Editing a nanobody against FeoA

The target was FeoA from Campylobacterales, or possibly one domain of it: MITLSQLNAGEKAFVTHIEADGELKQRLFSLGLRRGSHLKIKATSIAKSTMEIEVGSTLLALRFEEAKSIGVQRA

The starting nanobody, numbered sequentially rather than by an antibody scheme, was: QVQLQESGGGLVQAGGSLRLSCKASGIDVRDYTVTWYRQAPGKERELVALINPAGRIGTVDSVKGRFTISRDNVQNTVYLEMNNLKPEDTAVYYCNASNDELGLDYWGQGTQVTVSS

A model of the two together, with the target as the first chain:
Amino acid sequence: MITLSQLNAGEKAFVTHIEADGELKQRLFSLGLRRGSHLKIKATSIAKSTMEIEVGSTLLALRFEEAKSIGVQRA
Amino acid sequence: QVQLQESGGGLVQAGGSLRLSCKASGIDVRDYTVTWYRQAPGKERELVALINPAGRIGTVDSVKGRFTISRDNVQNTVYLEMNNLKPEDTAVYYCNASNDELGLDYWGQGTQVTVSS
Repeated sequence: MITLSQLNAGEKAFVTHIEADGELKQRLFSLGLRRGSHLKIKATSIAKSTMEIEVGSTLLALRFEEAKSIGVQRA
Repeated sequence: QVQLQESGGGLVQAGGSLRLSCKASGIDVRDYTVTWYRQAPGKERELVALINPAGRIGTVDSVKGRFTISRDNVQNTVYLEMNNLKPEDTAVYYCNASNDELGLDYWGQGTQVTVSS
């Protein structure tokens, strides 16, 4: 099992689980991240510690710490 | 009320095949991510395969090429076709229907799959 934070730009995956709680969990769900979501990494920024992912037609920006809460399987 | 009913488990020799069914009532399977999990004795429950509302499929590497998940919207049923079964596939297989945004998570009672060498 790997987390979303371990993926590089250009990689595709699907979400296997989300181990977030509280406000982070609600934010992820409102942005369309849930079990079974397919996603693509569009960009990462080591300087900002962020990554940009595409879920459906939506682009989302996540901090690496947030992405650690999201389990994925490479597609 | 919501029910998920698994069926199709049993005893099979290595190399054999089984098809598991998860028939839903009280929900429309098209609105949920439906996931097959399995749990072997003494091990944690693990995800095997899923199909999301859009019909996109995810399958874990350990069963890729051997197991196929599918959905029949008319029968309101999700299937797991298991081919080339191995003793390490022995487990109780559970069907789960989830909508994480609504906090909904439904489980079946499980069906035993036993693969003898």

All structures and binding effects described here were computed rather than measured, so however plausible they seem, they remain predictions.

The first step combined T33I and E101D. Introduced into this binder, the pair was a large setback for predicted binding. The binder's Thr33, in CDR1, had hydrogen-bonded to the backbone of the target's Arg35, and Glu101, in CDR3, had formed a salt bridge with the target's Arg34. Isoleucine has no hydroxyl to offer, and aspartate keeps the charge but shortens its reach. The variant could not be placed reliably on the target, and either edit might have been responsible.

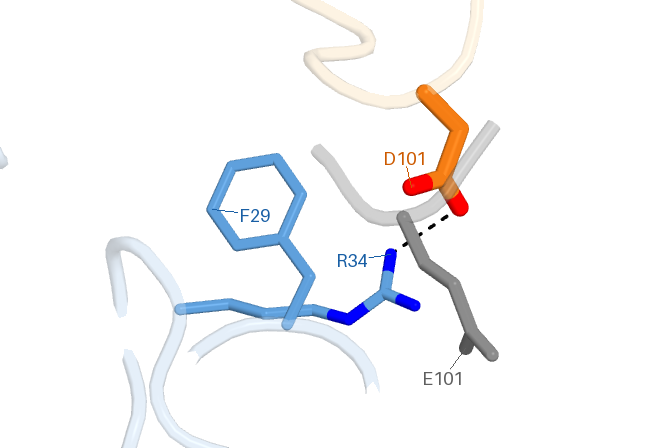
E101D is shown with the target's Phe29 and Arg34, with the old side chain in gray, the new one in orange and target residues in blue. Dashes in these pictures mark polar contacts in a single prediction; some don't hold up in repeat predictions, and the text doesn't count them.

With T33Q and S98E in place, the binder was predicted to fall far short of the parent sequence, the best design so far, which was still the starting one. The binder's Ser98, in CDR3, had only grazed the target's Arg35. Glutamate might seem a natural partner for that arginine, and glutamine can hydrogen-bond as Thr33 did, but both are longer than the residues they replaced. No dependable binding arrangement emerged, and the two effects could not be separated.

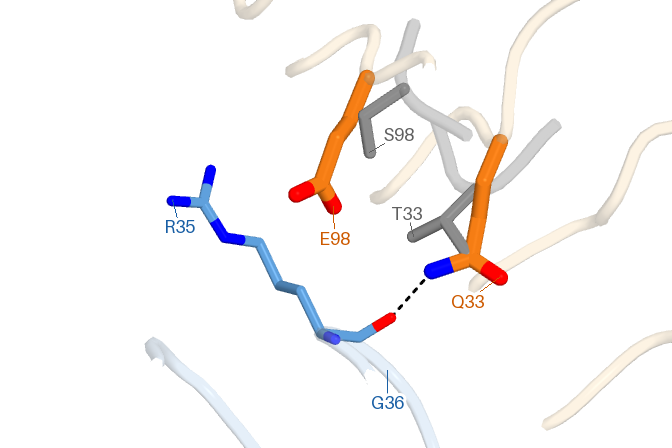
T33Q and S98E are shown with the target's Arg35 and Gly36.

Following D100F and E101K, the binder was expected to bind much less tightly. Its Asp100, in CDR3, had rested against the target's Phe29, Arg34 and Arg35, forming both a salt bridge with Arg35 and a hydrogen bond to its backbone. Together the edits removed the acids facing the target's adjacent arginines and added a positive charge. That mismatch plausibly explained why the variant found no convincing position.

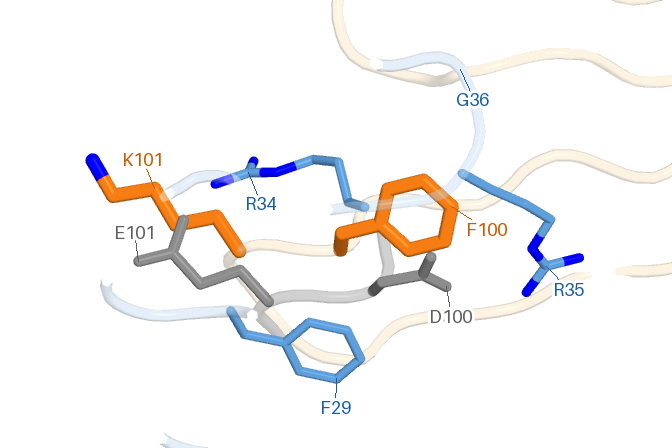
D100F and E101K are shown with the target's Phe29, Arg34, Arg35 and Gly36, with the variant laid onto the earlier design's pose.

The next step paired G58S with S98N, a large setback for modelled binding. The binder's Gly58, in CDR2, had brushed the target's Phe14, and Ser98 had been just as lightly engaged with Arg35. Both replacements added bulk, and the complex became too uncertain to interpret. The slight original contacts did not explain this, though a residue that contributes little may still have little room around it.

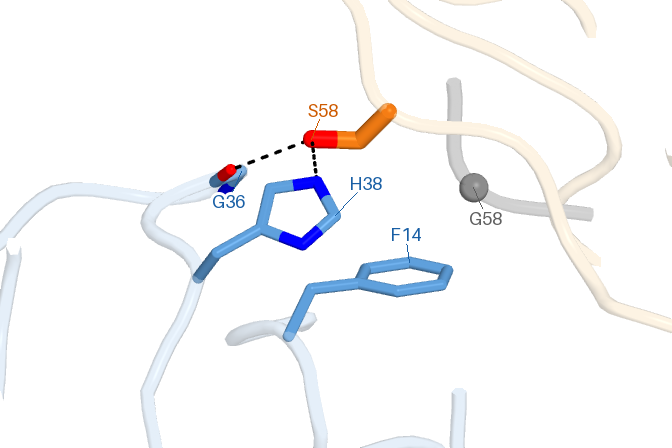
G58S is shown with the target's Phe14, Gly36 and His38.

With I57Q and D100F in place, the binder was computed to perform far worse than the parent sequence, and had no reliable placement. Its Ile57, in CDR2, had made only glancing contact with the target's His38. Phenylalanine at position 100 could in principle pack against the target's Phe29, but it cannot replace a salt bridge to Arg35. Suspicion fell on D100F, although it had not been tested alone.

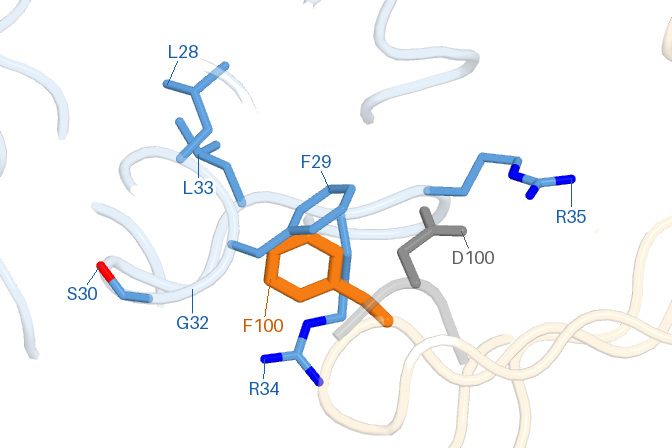
D100F is shown near the target's Phe29, Arg34 and Arg35, with the variant laid onto the earlier design's pose.

Following T33R alone, predicted binding was much weaker. The edit replaced the small hydroxyl-bearing residue that met the backbone of the target's Arg35 with a long, positive one, and no trustworthy complex resulted. Crowding and repulsion were both plausible causes. This step showed that changing the binder's Thr33 could be enough by itself to unsettle the modelled interface.

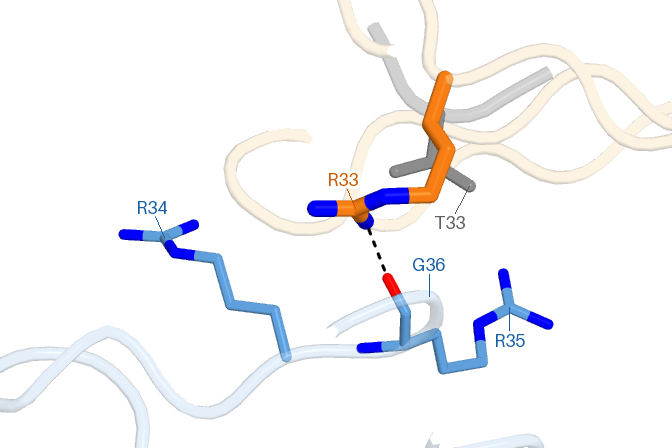
T33R is shown with the target's Arg34, Arg35 and Gly36.

Introduced on its own, D100A was a severe setback for predicted binding. Alanine is too small to be a likely source of clashes, yet the binder again had no well-defined position. The simplest inference was that its Asp100 supplied something important, probably the carboxylate that paired with the target's Arg35. The starting sequence remained the parent.

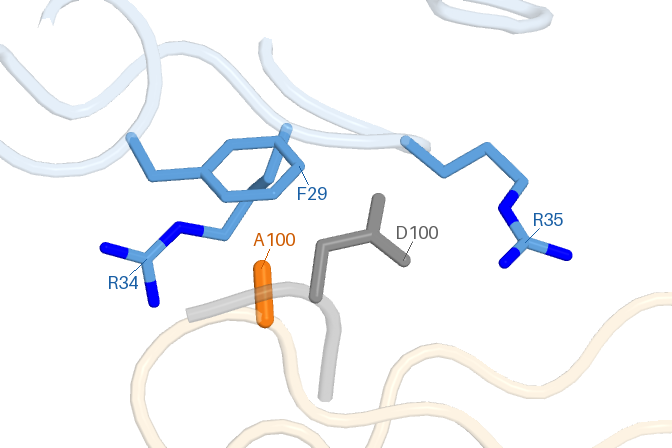
D100A is shown with the target's Phe29, Arg34 and Arg35, with the variant laid onto the earlier design's pose.

With V34T and I57P in place, the binder was predicted to outperform the parent sequence by a wide margin. Its position 34, in CDR1, made no lasting target contact as either valine or threonine. At position 57, the glancing contact of isoleucine gave way to a hydrogen bond from the proline's backbone to the target's His38. Proline restricts backbone motion and may have held its carbonyl in a useful orientation, but an indirect contribution from V34T could not be excluded. Both edits were carried forward into the new parent sequence.

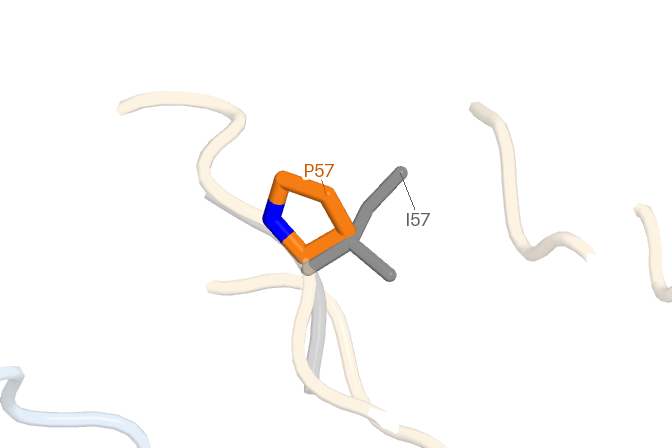
I57P is shown by itself, with no target residue close enough to be drawn.

Following R56N, the binder was expected to bind about as tightly as this new parent. Its Arg56, in CDR2, had lain against the target's His38 and hydrogen-bonded to it, whereas the shorter asparagine scarcely reached it. Those side-chain contacts apparently added little, a reminder that a visible hydrogen bond need not be a valuable one. The edit was not kept.

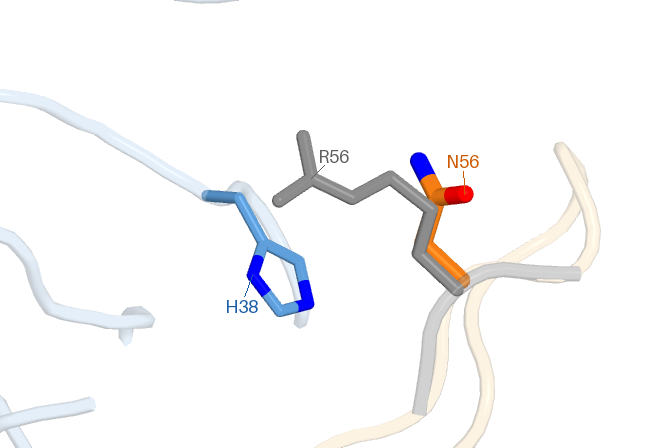
R56N is shown with the target's His38.

Introduced together, L50Y and D105W were a major setback for computed binding. The binder's Leu50, in CDR2, had fitted against the target's Phe14 and Gly36, while Asp105, in CDR3, had formed a salt bridge with the target's Arg35. The variant, which could not be positioned with confidence, put large aromatic rings at both sites. Crowding, the lost charge or both could have been the cause.

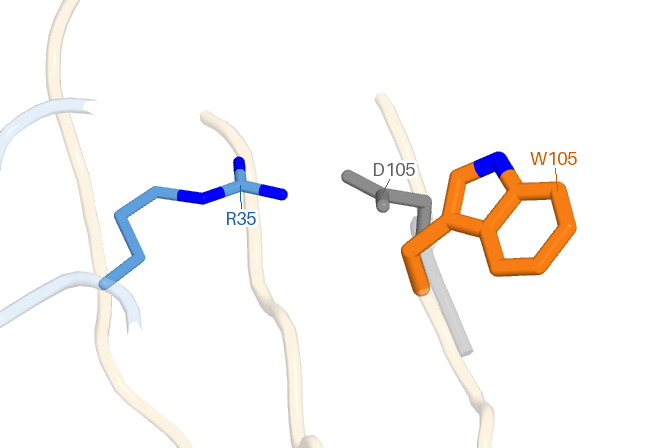
D105W is shown with the target's Arg35, with the variant laid onto the earlier design's pose.

With L50S in place, the binder fell far below the parent sequence in predicted binding and had no settled placement. Serine is small and polar, and would leave the target's Phe14 and Gly36 without the nonpolar cover that leucine gave them. This suggested that the binder's position 50 needed a hydrophobic side chain of about leucine's size, a reading also compatible with the earlier tyrosine variant.

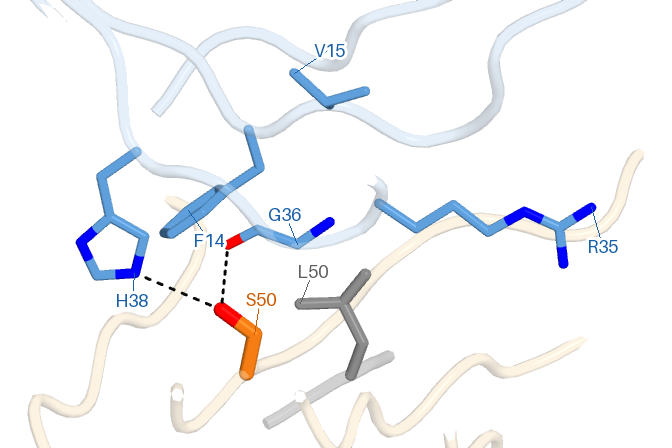
L50S is shown with the target's Phe14, Val15, Arg35, Gly36 and His38.

Following R56K, modelled binding was about the same as the parent's. Lysine still lay against the target's His38 but lacked the hydrogen bond, and elsewhere the binder's Glu101 lost its packing against the target's Arg34. Like the asparagine result, this suggested that position 56 was forgiving. The parent kept Arg56.

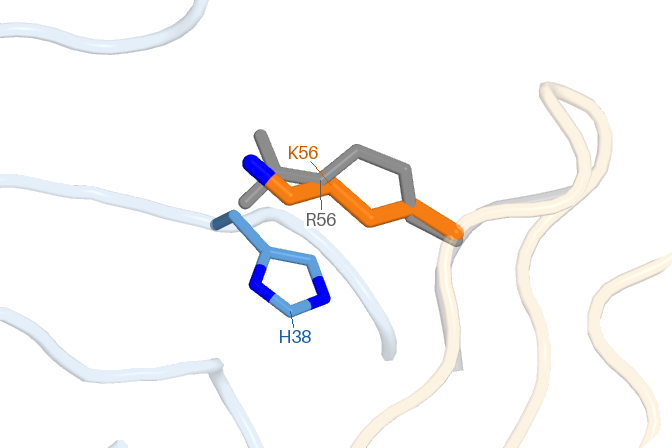
R56K is shown with the target's His38.

Introduced into the parent sequence, G58P was a large setback for predicted binding, leaving no credible complex. The slight contact between the binder's Gly58 and the target's Phe14 hardly accounted for that. Glycine takes little space and allows backbone shapes that other residues resist, and either property might have mattered here and in the earlier serine variant. Proline had been part of a gain just one position away, so its effect seemed to depend closely on the site.

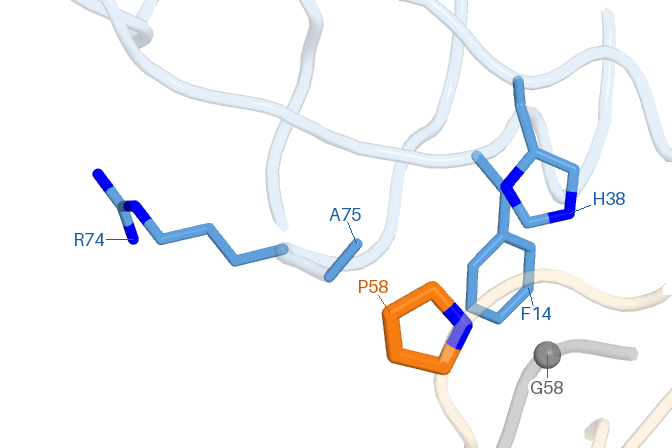
G58P is shown with the target's Phe14, His38, Arg74 and Ala75, with the variant laid onto the earlier design's pose.

With T33I in place, this time alone, the binder was predicted to underperform the parent sequence badly and could not be placed dependably. Isoleucine is branched like threonine, but is larger and cannot make the side-chain hydrogen bond to the backbone of the target's Arg35. Together with the glutamine and arginine variants, this pointed to a need for a compact polar group. T33I might therefore have accounted for the first step, leaving the effect of E101D unknown.

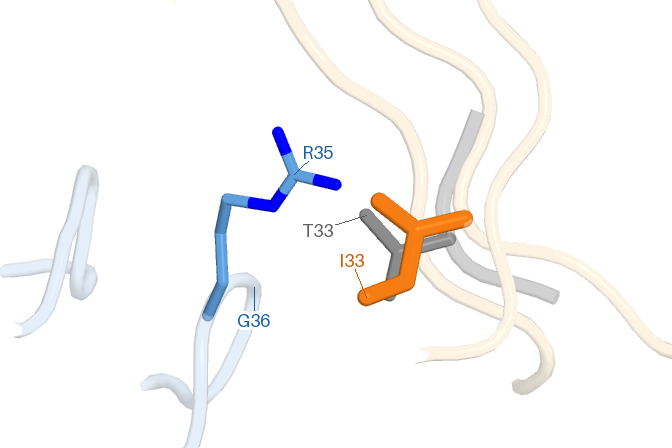
T33I is shown with the target's Arg35 and Gly36.

Following E101L, the binder was expected to hold the target about as tightly as the parent did. Leucine gave up the salt bridge with the target's Arg34 but still lay against that residue. An arginine has a nonpolar stalk as well as a charged tip, so better hydrophobic contact may have offset the lost charge. Glu101 was retained.

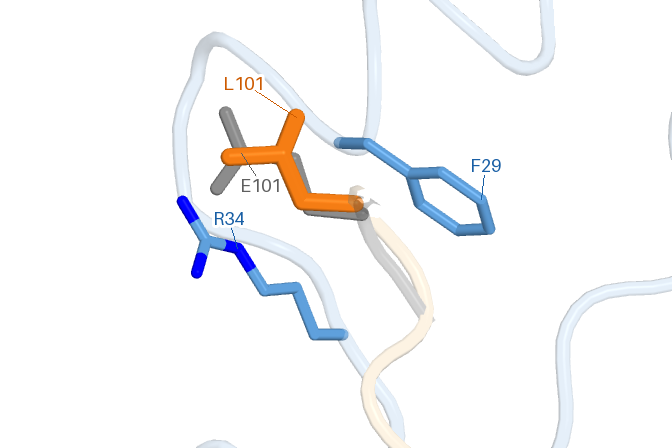
E101L is shown with the target's Phe29 and Arg34.

Introduced into this binder, N99R was an improvement for predicted binding. Its Asn99, in CDR3, had made no persistent target contact. The new arginine sat close to the target's Arg34, which has the same charge, and the binder's Asp100 stopped packing against Arg34. These contacts did not explain the gain, which may have come from a change in the loop itself. N99R was carried forward into the parent sequence.

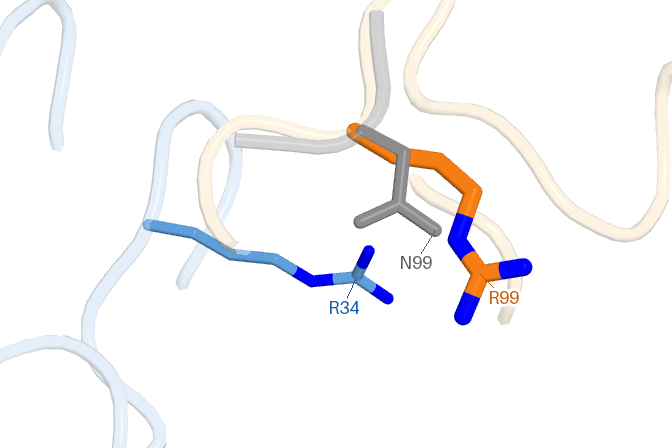
N99R is shown with the target's Arg34.

With T33S and D100N in place, the binder was computed to do far worse than the updated parent, with no reliable bound arrangement. Both edits looked mild. Serine kept the hydroxyl of Thr33 but lacked its methyl group, and in this parent the threonine also packed against the target's Arg35. Asparagine kept the shape of Asp100 but not the charge needed for its salt bridge to Arg35. The result fitted the earlier sensitivity of both binder positions without isolating either.

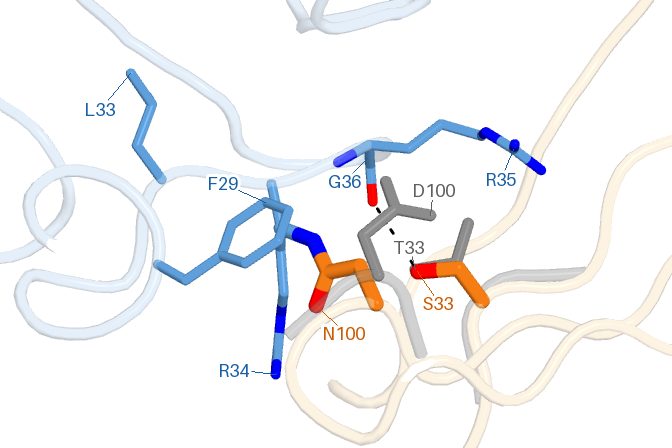
D100N and T33S are shown with the target's Phe29, Leu33, Arg34, Arg35 and Gly36.

Following E101Q, the binder was predicted to bind less tightly. Glutamine preserved the packing against the target's Phe29 and Arg34, but the salt bridge to Arg34 became a hydrogen bond. Since uncharged leucine had been tolerated, lost charge was not a complete explanation. Glutamine may have lacked leucine's hydrophobic compensation, or the acid may have mattered more now that the binder carried Arg99 nearby. The edit was dropped.

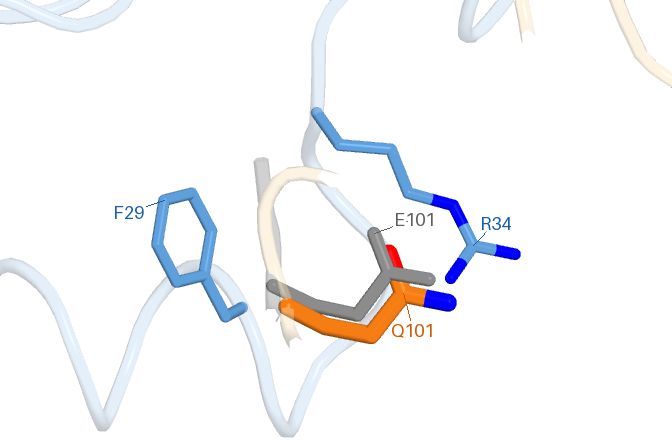
E101Q is shown with the target's Phe29 and Arg34.

Introduced into the parent sequence, R99K was a neutral change for predicted binding. Lysine made no sustained target contact, whereas arginine had sat near the target's Arg34. That closeness was therefore unlikely to be the source of the earlier gain, and a long, positive side chain may have helped indirectly. The parent kept Arg99.

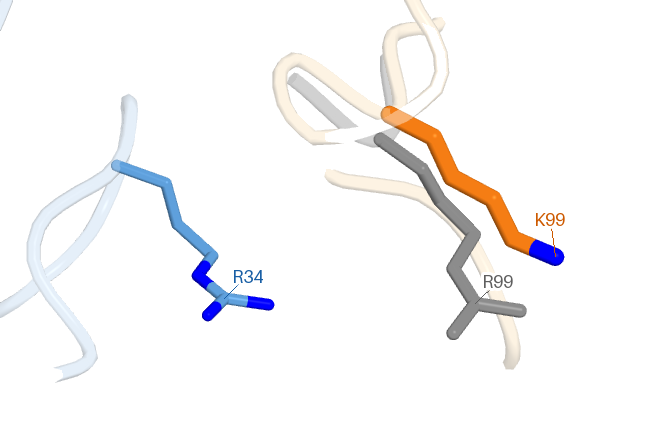
R99K is shown with the target's Arg34.

The best design overall carried V34T, I57P and N99R. It was predicted to bind far better than the starting nanobody, although confidence in its modelled interface was only moderate.

Its sequence was: QVQLQESGGGLVQAGGSLRLSCKASGIDVRDYTTTWYRQAPGKERELVALINPAGRPGTVDSVKGRFTISRDNVQNTVYLEMNNLKPEDTAVYYCNASRDELGLDYWGQGTQVTVSS

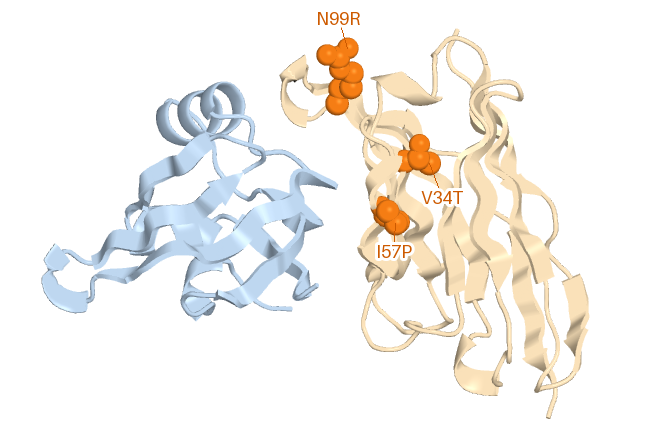
The whole final complex is shown with the target in pale blue, the binder in pale orange and the side chains that differ from the start as orange spheres.

The predictions favored a binder built around the target's Arg35. The binder's Asp100 and Asp105 formed salt bridges with it, Tyr37 and Asn96 hydrogen-bonded to it, and Thr33 and Asp100 engaged its backbone. The strongest evidence was for keeping threonine at position 33 and aspartate at position 100. Asp105 was changed only in a pair, and Tyr37 and Asn96 were never tested.

Beside that center, the predictions favored the binder's hydrophobic Leu50 over the target's Phe14 and Gly36, glycine at position 58, and Pro57 with its backbone bond to the target's His38, adopted together with Thr34. The binder's Asn52 against Gly36, Pro53 against Arg34, Leu47 against Thr16 and Val60 against Gln73 completed the modelled interface but went untested. There was more freedom at binder position 56, at position 99, where arginine or lysine served, and at position 101, where leucine matched glutamate in one parent but glutamine fell short in the next. The changes to avoid, by these predictions, were adding bulk at position 33, removing the acid at 100, making 50 small and polar, and putting proline at 58.